Researcher: This site on a PadR family transcriptional regulator mixes greasy helical surfaces with charged and polar side chains, so a binder has to cover the former while accommodating the latter.

The target is: MSNNQLYRGSLTTIILRLLEQEGKMYGYEITQKVKEITGGRMDIKEGALYPSLHKLQTEGHLTVAAEKVENRIRKYYSLTPQGKKQTLTMLSELREYMENMQAITNPKLAF

The starting minibinder is: SRLSRESDEDLARLAKRNGENFARFFDEEGEPELSRAVRSALDEFRERERKGENFRFFFLLEFVLFISSLFAEFLERRRRRR

Structure prediction before any mutation:
């Protein structure tokens, strides 16, 4: 897997983990929290965030609900049960990836 | 949630171990520039961890991706030695 492909998948991973930890969030809150989390290190534009949210929704990992707040209709994003399961799967895959990389760098332990 | 926090701590320990192993690996393979890059990234990760407010999943993922990129560079250097 190229580093570009891994970075492009990173945004969806970050969104899933964020929603798993925070619960439901407005789209604006997700944008702001992602900017806070990345500390400006990842160049995340709003144009990249909403396509990622749409992709996760289309894949069945997110649901969107409309809610009236202060006389405005606002959209919340939250994980579906499938999205919660996917988040745990991604964490397991990240652990497995790191374990595999560790084995590559230590051939003395790979007997 | 409590599950999320425990997972991040476990992943951080594994990521730091990976960094230490890659730094040693690059030294043993005669790639001191790559080793220094890993050690610098590891120092930065530990500094964020020490501050307590910067231990976020993104920085863990960024660290892992950076080390992966250095290993890719190592493989490319090996391919071009001949």
């Amino acid at each position: 897997m190229s580093n570009n492909q891994l970075y492009r998948g990173s945004l969806t991973t970050i969104i899933l983990r964020l929603l798993e930890q925070e619960g439901k969030m407005y789209g604006y809150e997700i944008t702001q929290k992602v900017k806070e989390i990345t500390g400006g290190r990842m160049d995340i534009k709003e144009g990249a965030l909403y396509p990622s949210l749409h992709k996760l929704q289309t894949e069945g990992h997110l649901t969107v609900a409309a809610e009236k707040v202060e006389n405005r209709i606002r959209k919340y994003y939250s994980l579906t049960p499938q999205g919660k399961k996917q988040t745990l799967t991604m964490l397991s895959e990240l652990r497995e990836y790191m374990e595999n990389m560790q084995a590559i760098t230590n051939p003395k332990l790979a007997f | 949630s409590r599950l999320s926090r425990e997972s991040d701590e476990d992943l951080a320990r594994l990521a730091k171990r990976n960094g230490e192993n890659f730094a040693r690996f690059f030294d043993e393979e005669g790639e001191p520039e790559l080793s220094r890059a890993v050690r610098s990234a590891l120092d930065e990760f530990r500094e964020r961890e020490r501050k307590g407010e910067n231990f976020r999943f993104f920085f863990l993922l960024e660290f892992v991706l950076f080390i992966s990129s250095l290993f890719a560079e190592f493989l490319e250097r090996r391919r071009r030695r001949r």

Modeller: Every structure and binding effect here is computed rather than measured. The binder's first and third helices make most of the starting contacts. Each mutant is built on the best design so far, the incumbent, and compared with it.

Researcher: What comes of the binder mutations L to I at position 3, N to L at 18 and E to M at 62?

Modeller: Predicted binding is about unchanged, so the incumbent stays. L18 gives up hydrogen bonds to the backbone of target M98 and Q102 but still rests against both. M62 trades a salt bridge with target R41 for contact with target M42, so packing may offset the polar losses. Position 3 makes no lasting contact.

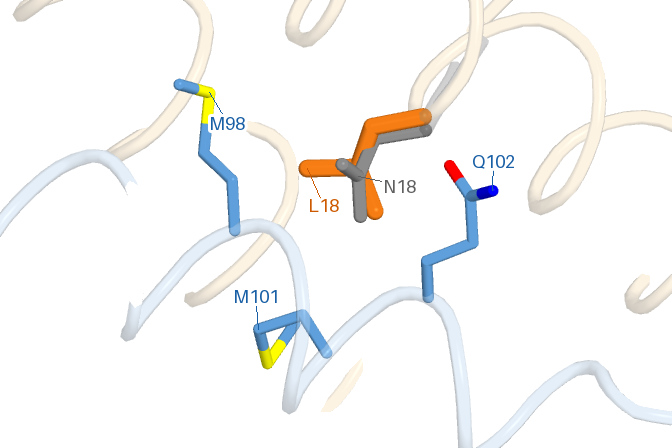
N to L at 18, old side chain gray and new orange, with target M98, M101 and Q102 in blue. These views use one predicted model apiece and draw its polar contacts as dashes; the description keeps to bonds found in a majority of the models.

Researcher: And F to N at position 57 with V to G at 64?

Modeller: The predicted effect is strongly negative. Binder F57 lies against target T13, R17, L91 and L94, and V64 against target Y97 and M98. The mutant cannot be placed reliably, plausibly because both mutations remove hydrophobic surface.

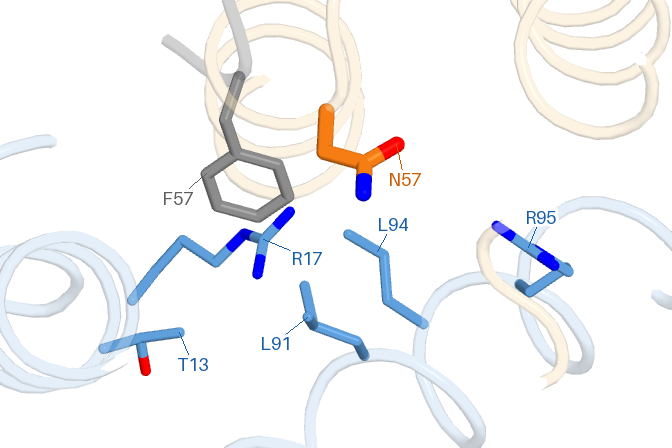
F to N at 57, with target T13, R17, L91 and L94.

Researcher: What about F to W at position 57, E to P at 62 and F to D at 71?

Modeller: They are predicted to weaken binding greatly, and no dependable pose emerges. Proline may disrupt the third helix, tryptophan may crowd its site, and aspartate puts charge where a ring meets target I104. Their shares cannot be separated.

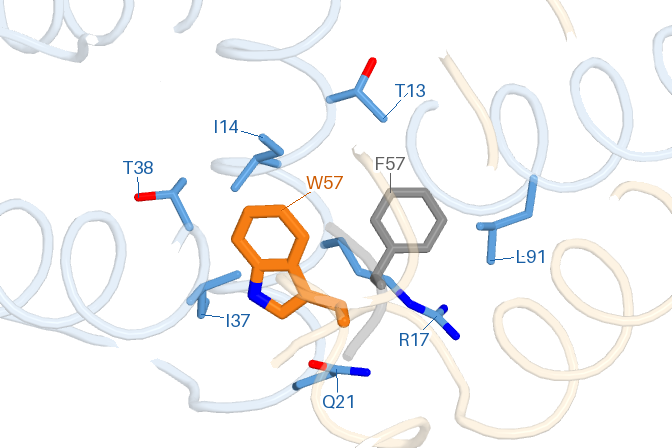
F to W at 57, overlaid on the incumbent's pose, with target T13, R17 and L91.

Researcher: E to P at position 44, F to I at 57 and F to E at 59?

Modeller: The predicted effect is negative. I57 keeps only target R17 of the ring's partners, P44 loses the salt bridge to target R41, and E59 has no stable partner. Reduced packing and a proline in the second helix could both contribute.

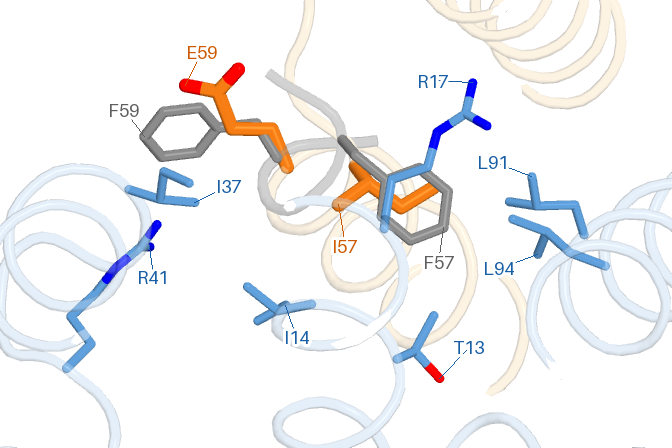
F to I at 57 and F to E at 59, with target R17, I37, L91 and L94.

Researcher: How about F to L at position 25, E to A at 62 and F to L at 71?

Modeller: This mutant is predicted to weaken binding. L25 still meets target T105, and L71 moves there from target I104. A62 touches target R41 without pairing charges. The smaller side chains perhaps cover the surface less fully.

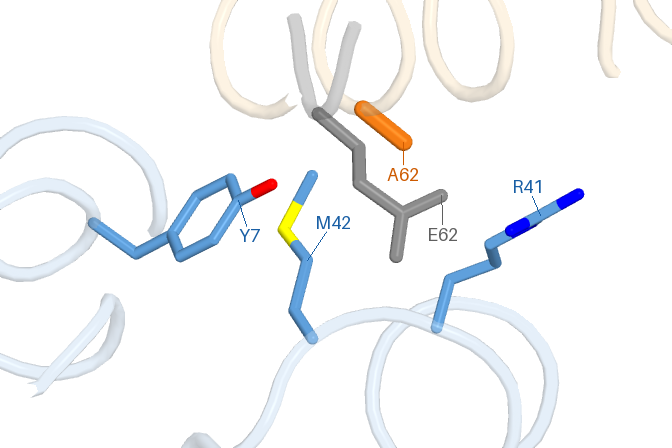
E to A at 62, with target Y7, R41 and M42.

Researcher: N to I at position 18, F to S at 22 and E to Y at 62?

Modeller: Their predicted effect is negative. Binder F22 covers target M101 and T105, whereas serine only grazes T105. I18 loses its backbone hydrogen bonds, and Y62 leaves target R41 for target Y7. The first mutant tolerates similar polar losses, which casts suspicion on the missing ring.

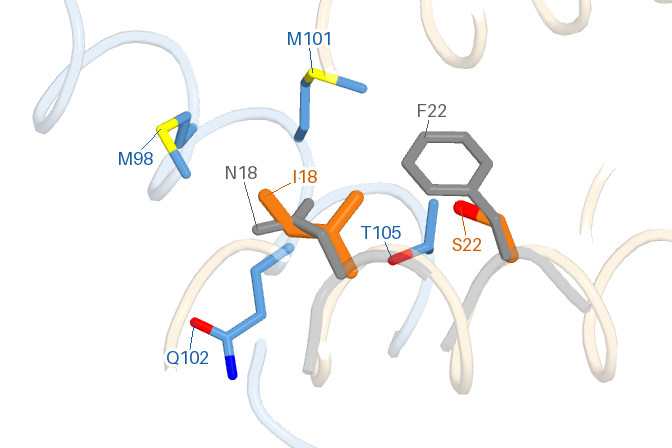
N to I at 18 and F to S at 22, with target M98, M101, Q102 and T105.

Researcher: What follows from F to I at position 59 and V to P at 64?

Modeller: Binding is predicted to weaken sharply. I59 loses a faint contact with target I37. P64 still reaches target Y97 and M98, but the binder shifts, possibly because proline, lacking a backbone amide hydrogen, distorts the helix.

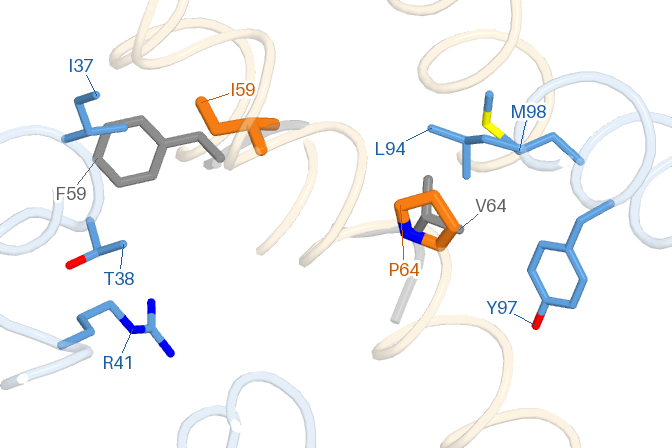
V to P at 64 and F to I at 59, with target I37, L94, Y97 and M98.

Researcher: And D to S at position 8 with F to M at 58?

Modeller: The predicted effect is large and negative. Serine loses the salt bridge to target R17 and the hydrogen bond to target Q21. M58 retains the ring's partners, target I14, I37, T38 and M42, so the lost carboxylate seems the likelier cause.

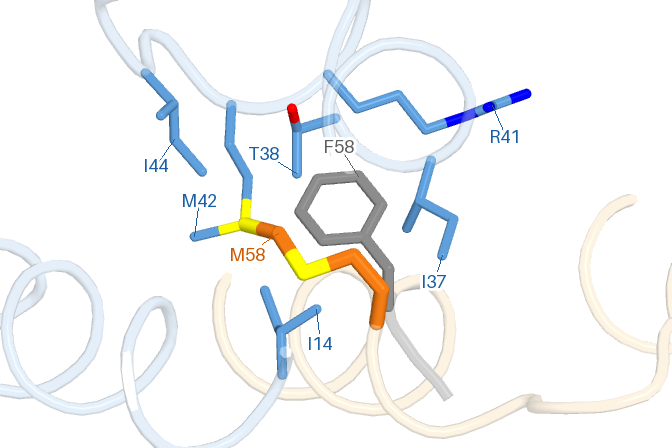
F to M at 58, with target I14, I37, T38 and M42.

Researcher: F to N at position 57 with E to F at 62?

Modeller: This pair is predicted to weaken binding severely, leaving no trustworthy pose. Asparagine at 57 is shared with an earlier large loss, suggesting that a small amide cannot replace the ring against target L91 and L94.

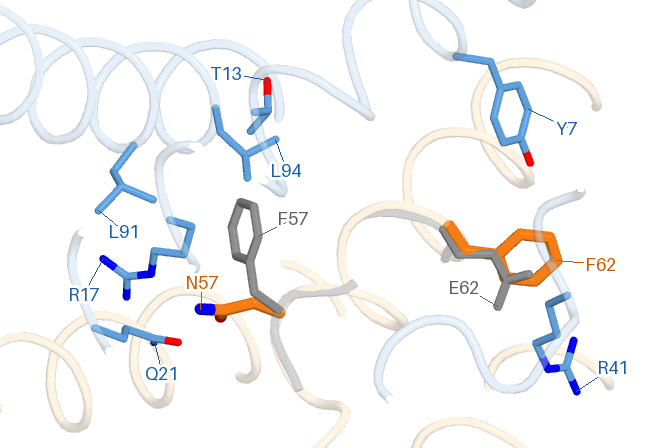
F to N at 57 and E to F at 62, overlaid on the incumbent's pose, with target R17, R41, L91 and L94.

Researcher: What about F to L at position 59 and F to Y at 71?

Modeller: The predicted effect is positive, and this becomes the incumbent. Y71 keeps a ring on target I104, which binder F22 now also reaches. L59 has no lasting contact, and binder D10 loses its salt bridge to target R95. These contacts do not clearly explain the gain.

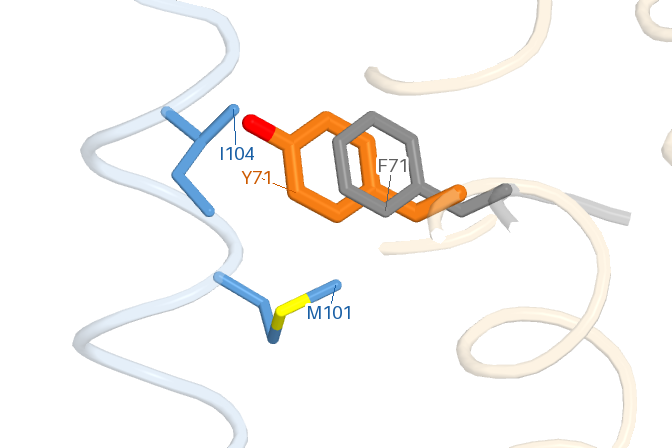
F to Y at 71, with target M101 and I104.

Researcher: S to Q at position 4 and S to L at 68?

Modeller: They are predicted to weaken binding. Q4 loses a backbone hydrogen bond with target R17. L68 touches target Y97 instead of hydrogen bonding to it, and binder V64 loses that tyrosine, so the extra bulk may disturb the fit.

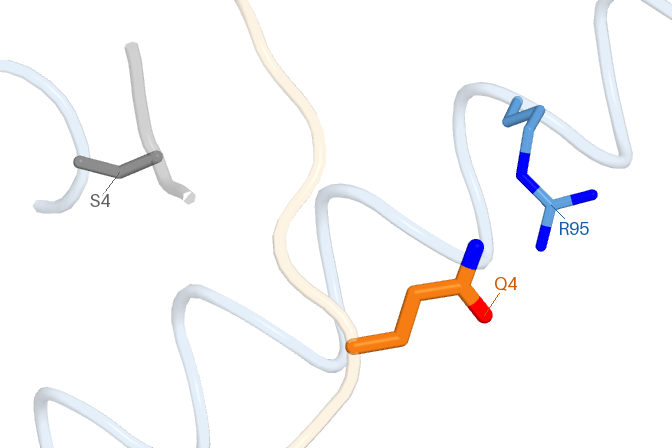
S to Q at 4, the old binder overlaid on the new pose, with target R95.

Researcher: How about D to S at position 8 and Y to E at 71?

Modeller: Here the predicted effect is strongly negative. Serine again gives up the bonds to target R17 and Q21. E71 still meets target I104, but a carboxylate is probably a poor neighbour for that hydrocarbon.

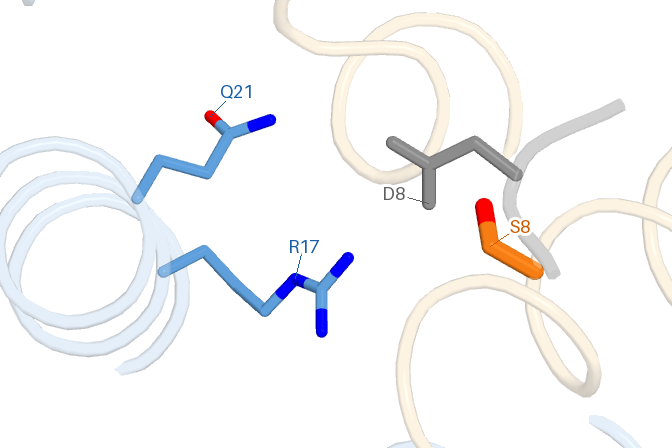
D to S at 8, with target R17 and Q21.

Researcher: N to D at position 21 and F to V at 58?

Modeller: The predicted effect is roughly neutral, so neither is kept. D21 stays on target T105, and V58 holds target I14 and I37 while losing T38. Binder E62 loses its salt bridge to target R41. Apparently a smaller hydrophobe can serve at 58.

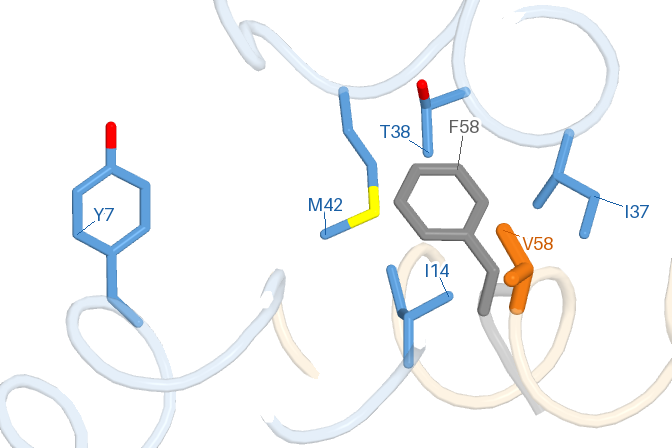
F to V at 58, with target I14, I37 and T38.

Researcher: And D to E at position 8 with F to G at 22?

Modeller: Binding is predicted to weaken greatly. E8 preserves the salt bridge to target R17, though not the bond to target Q21. Glycine strips away the ring covering target M101, I104 and T105 and tends to loosen helices, making it the stronger suspect.

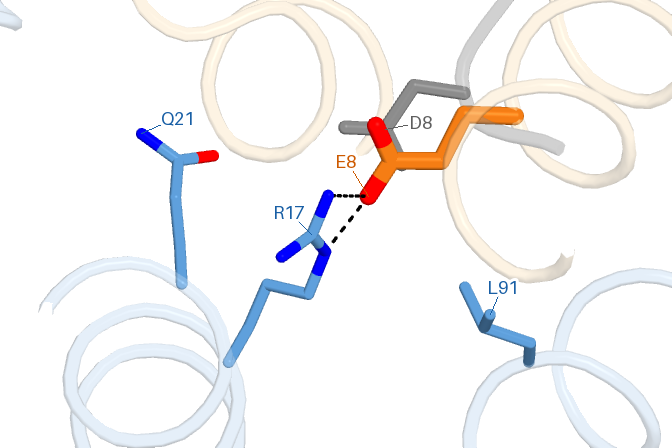
D to E at 8, with target R17, Q21 and L91.

Researcher: S to A at position 4, L to R at 11 and L to M at 61?

Modeller: Together their predicted effect is negative. R11 abandons leucine's packing against target R95 and M98 and sits near target R17, where repulsion is plausible. A4 loses the backbone bond to that arginine, while M61 adds contact with target L6 and L94.

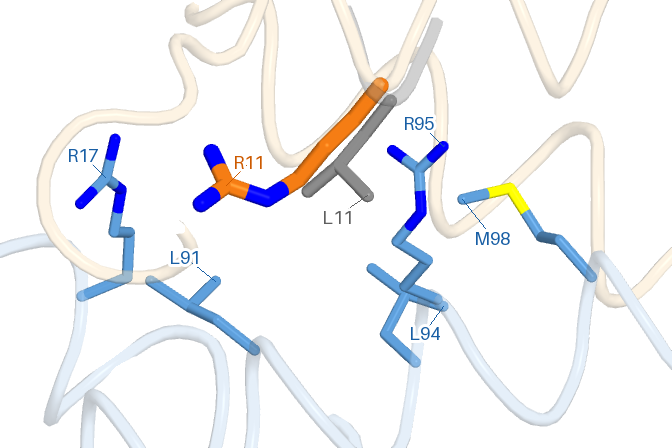
L to R at 11, with target R17, L91, R95 and M98.

Researcher: What of S to L at position 4, F to Y at 55 and F to I at 74?

Modeller: This mutant is predicted to strengthen binding and takes over as incumbent. In the loop, Y55 stays on target I37, meets target K33 and hydrogen bonds to target E22, which phenylalanine's ring cannot do. L4 trades the backbone bond with target R17 for packing against target E20, and I74 has no stable contact. The hydroxyl may help, but it is not tested alone.

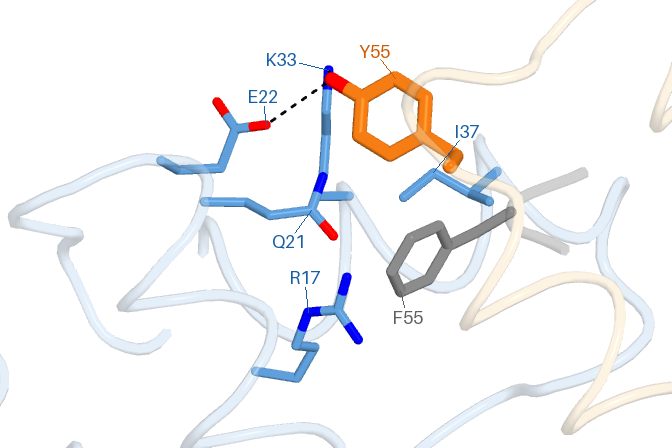
F to Y at 55, with target E22, K33 and I37.

Researcher: S to D at position 7, L to Q at 14 and F to Y at 58?

Modeller: The predicted effect is negative. Yet D7 gains a salt bridge to target R95, and Y58 hydrogen bonds to target Q21 and the backbone of target L18. Polar Q14 now lies on target M98, and binder N18 loses target Q102. Burying polar groups may cost more than the new bonds repay.

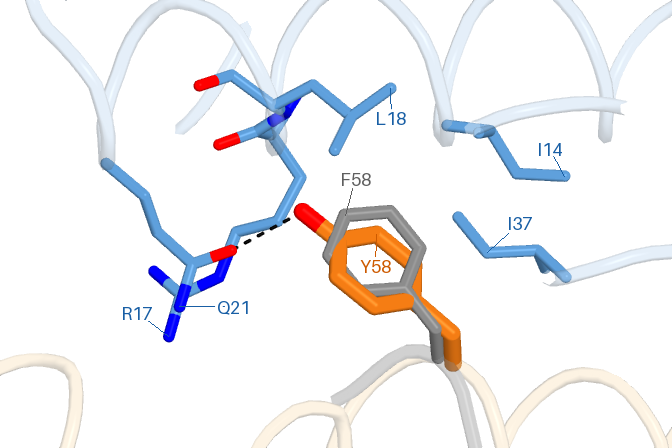
F to Y at 58, with target I14, L18, Q21 and I37.

Researcher: N to Q at position 21, F to Y at 58 and S to T at 68?

Modeller: These are predicted to weaken binding. Y58 makes the same hydrogen bonds, binder Q21 moves from target T105 to Q102, and T68 keeps the bond to target Y97. Binder N18 again loses its bond to target Q102. Tyrosine may suit position 58 poorly, though other mutations accompany it both times.

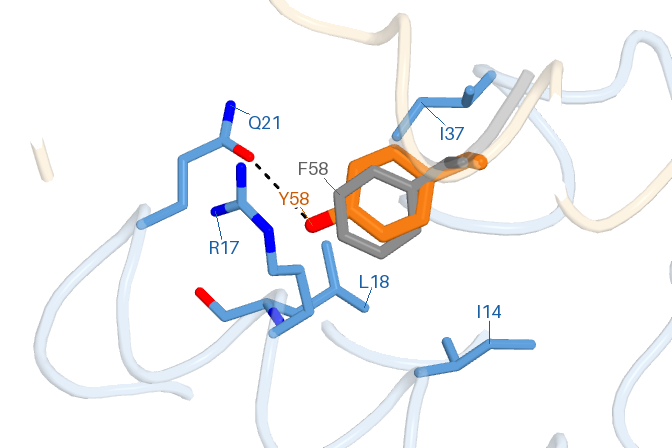
F to Y at 58, with target R17, L18 and Q21.

Researcher: And G to R at position 52 with N to R at 54?

Modeller: The predicted effect is positive, and both are kept. R52 forms a salt bridge with target E36 where glycine has no lasting contact, although target K33 is close. R54 retains the backbone bond to target Q21 and adds a salt bridge with target E22. The attractions presumably outweigh the nearby like charge.

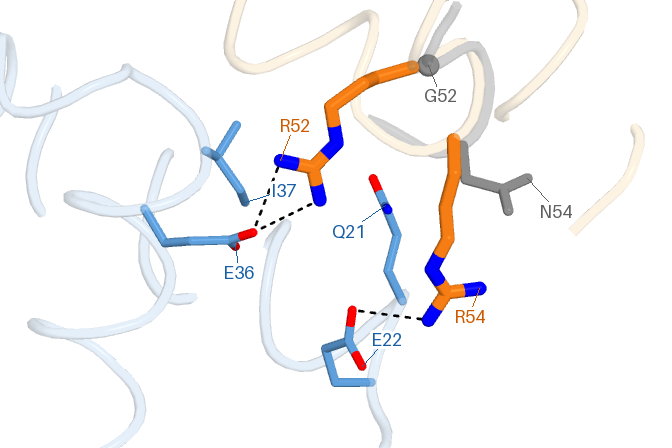
N to R at 54 and G to R at 52, with target Q21, E22 and E36.

Researcher: Which design is best overall?

Modeller: This incumbent, which is predicted to bind far more strongly than the start, with a confidently modelled interface. It carries L4, R52, R54, Y55, L59, Y71 and I74.

Its sequence is: SRLLRESDEDLARLAKRNGENFARFFDEEGEPELSRAVRSALDEFRERERKRERYRFFLLLEFVLFISSLYAEILERRRRRR

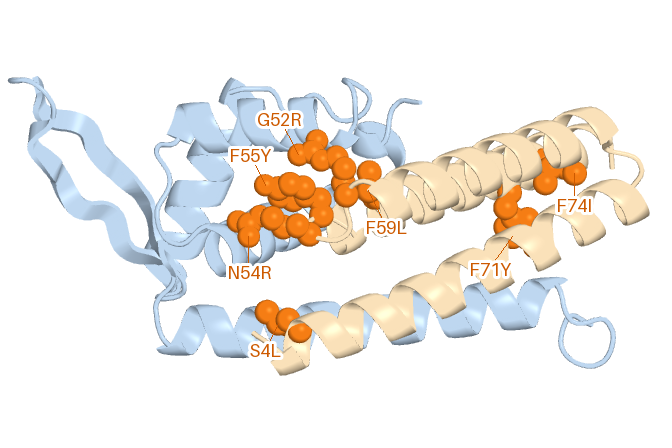
The final complex, target pale blue and binder pale orange, with side chains that differ from the start as orange spheres.

Researcher: What does this target want from a binder?

Modeller: The mutations come in groups, so single-position preferences are inferences. The predictions favor phenylalanine at 57 against target L91 and L94, and aromatic rings at 22 and 71 over the target's M101, I104 and T105 patch. They favor nonpolar side chains at 11, 14 and 64 around target M98, and at 58 against target I14 and I37.

Around that core, they favor aspartate at 8 for target R17, serine at 68 for target Y97, and a loop offering arginines at 52 and 54 and tyrosine at 55 to target E36 and E22. The salt bridge from 62 appears dispensable. They disfavor proline or glycine in the contacting helices, positive charge at 11, and polar replacements within the hydrophobic core, even ones that add hydrogen bonds.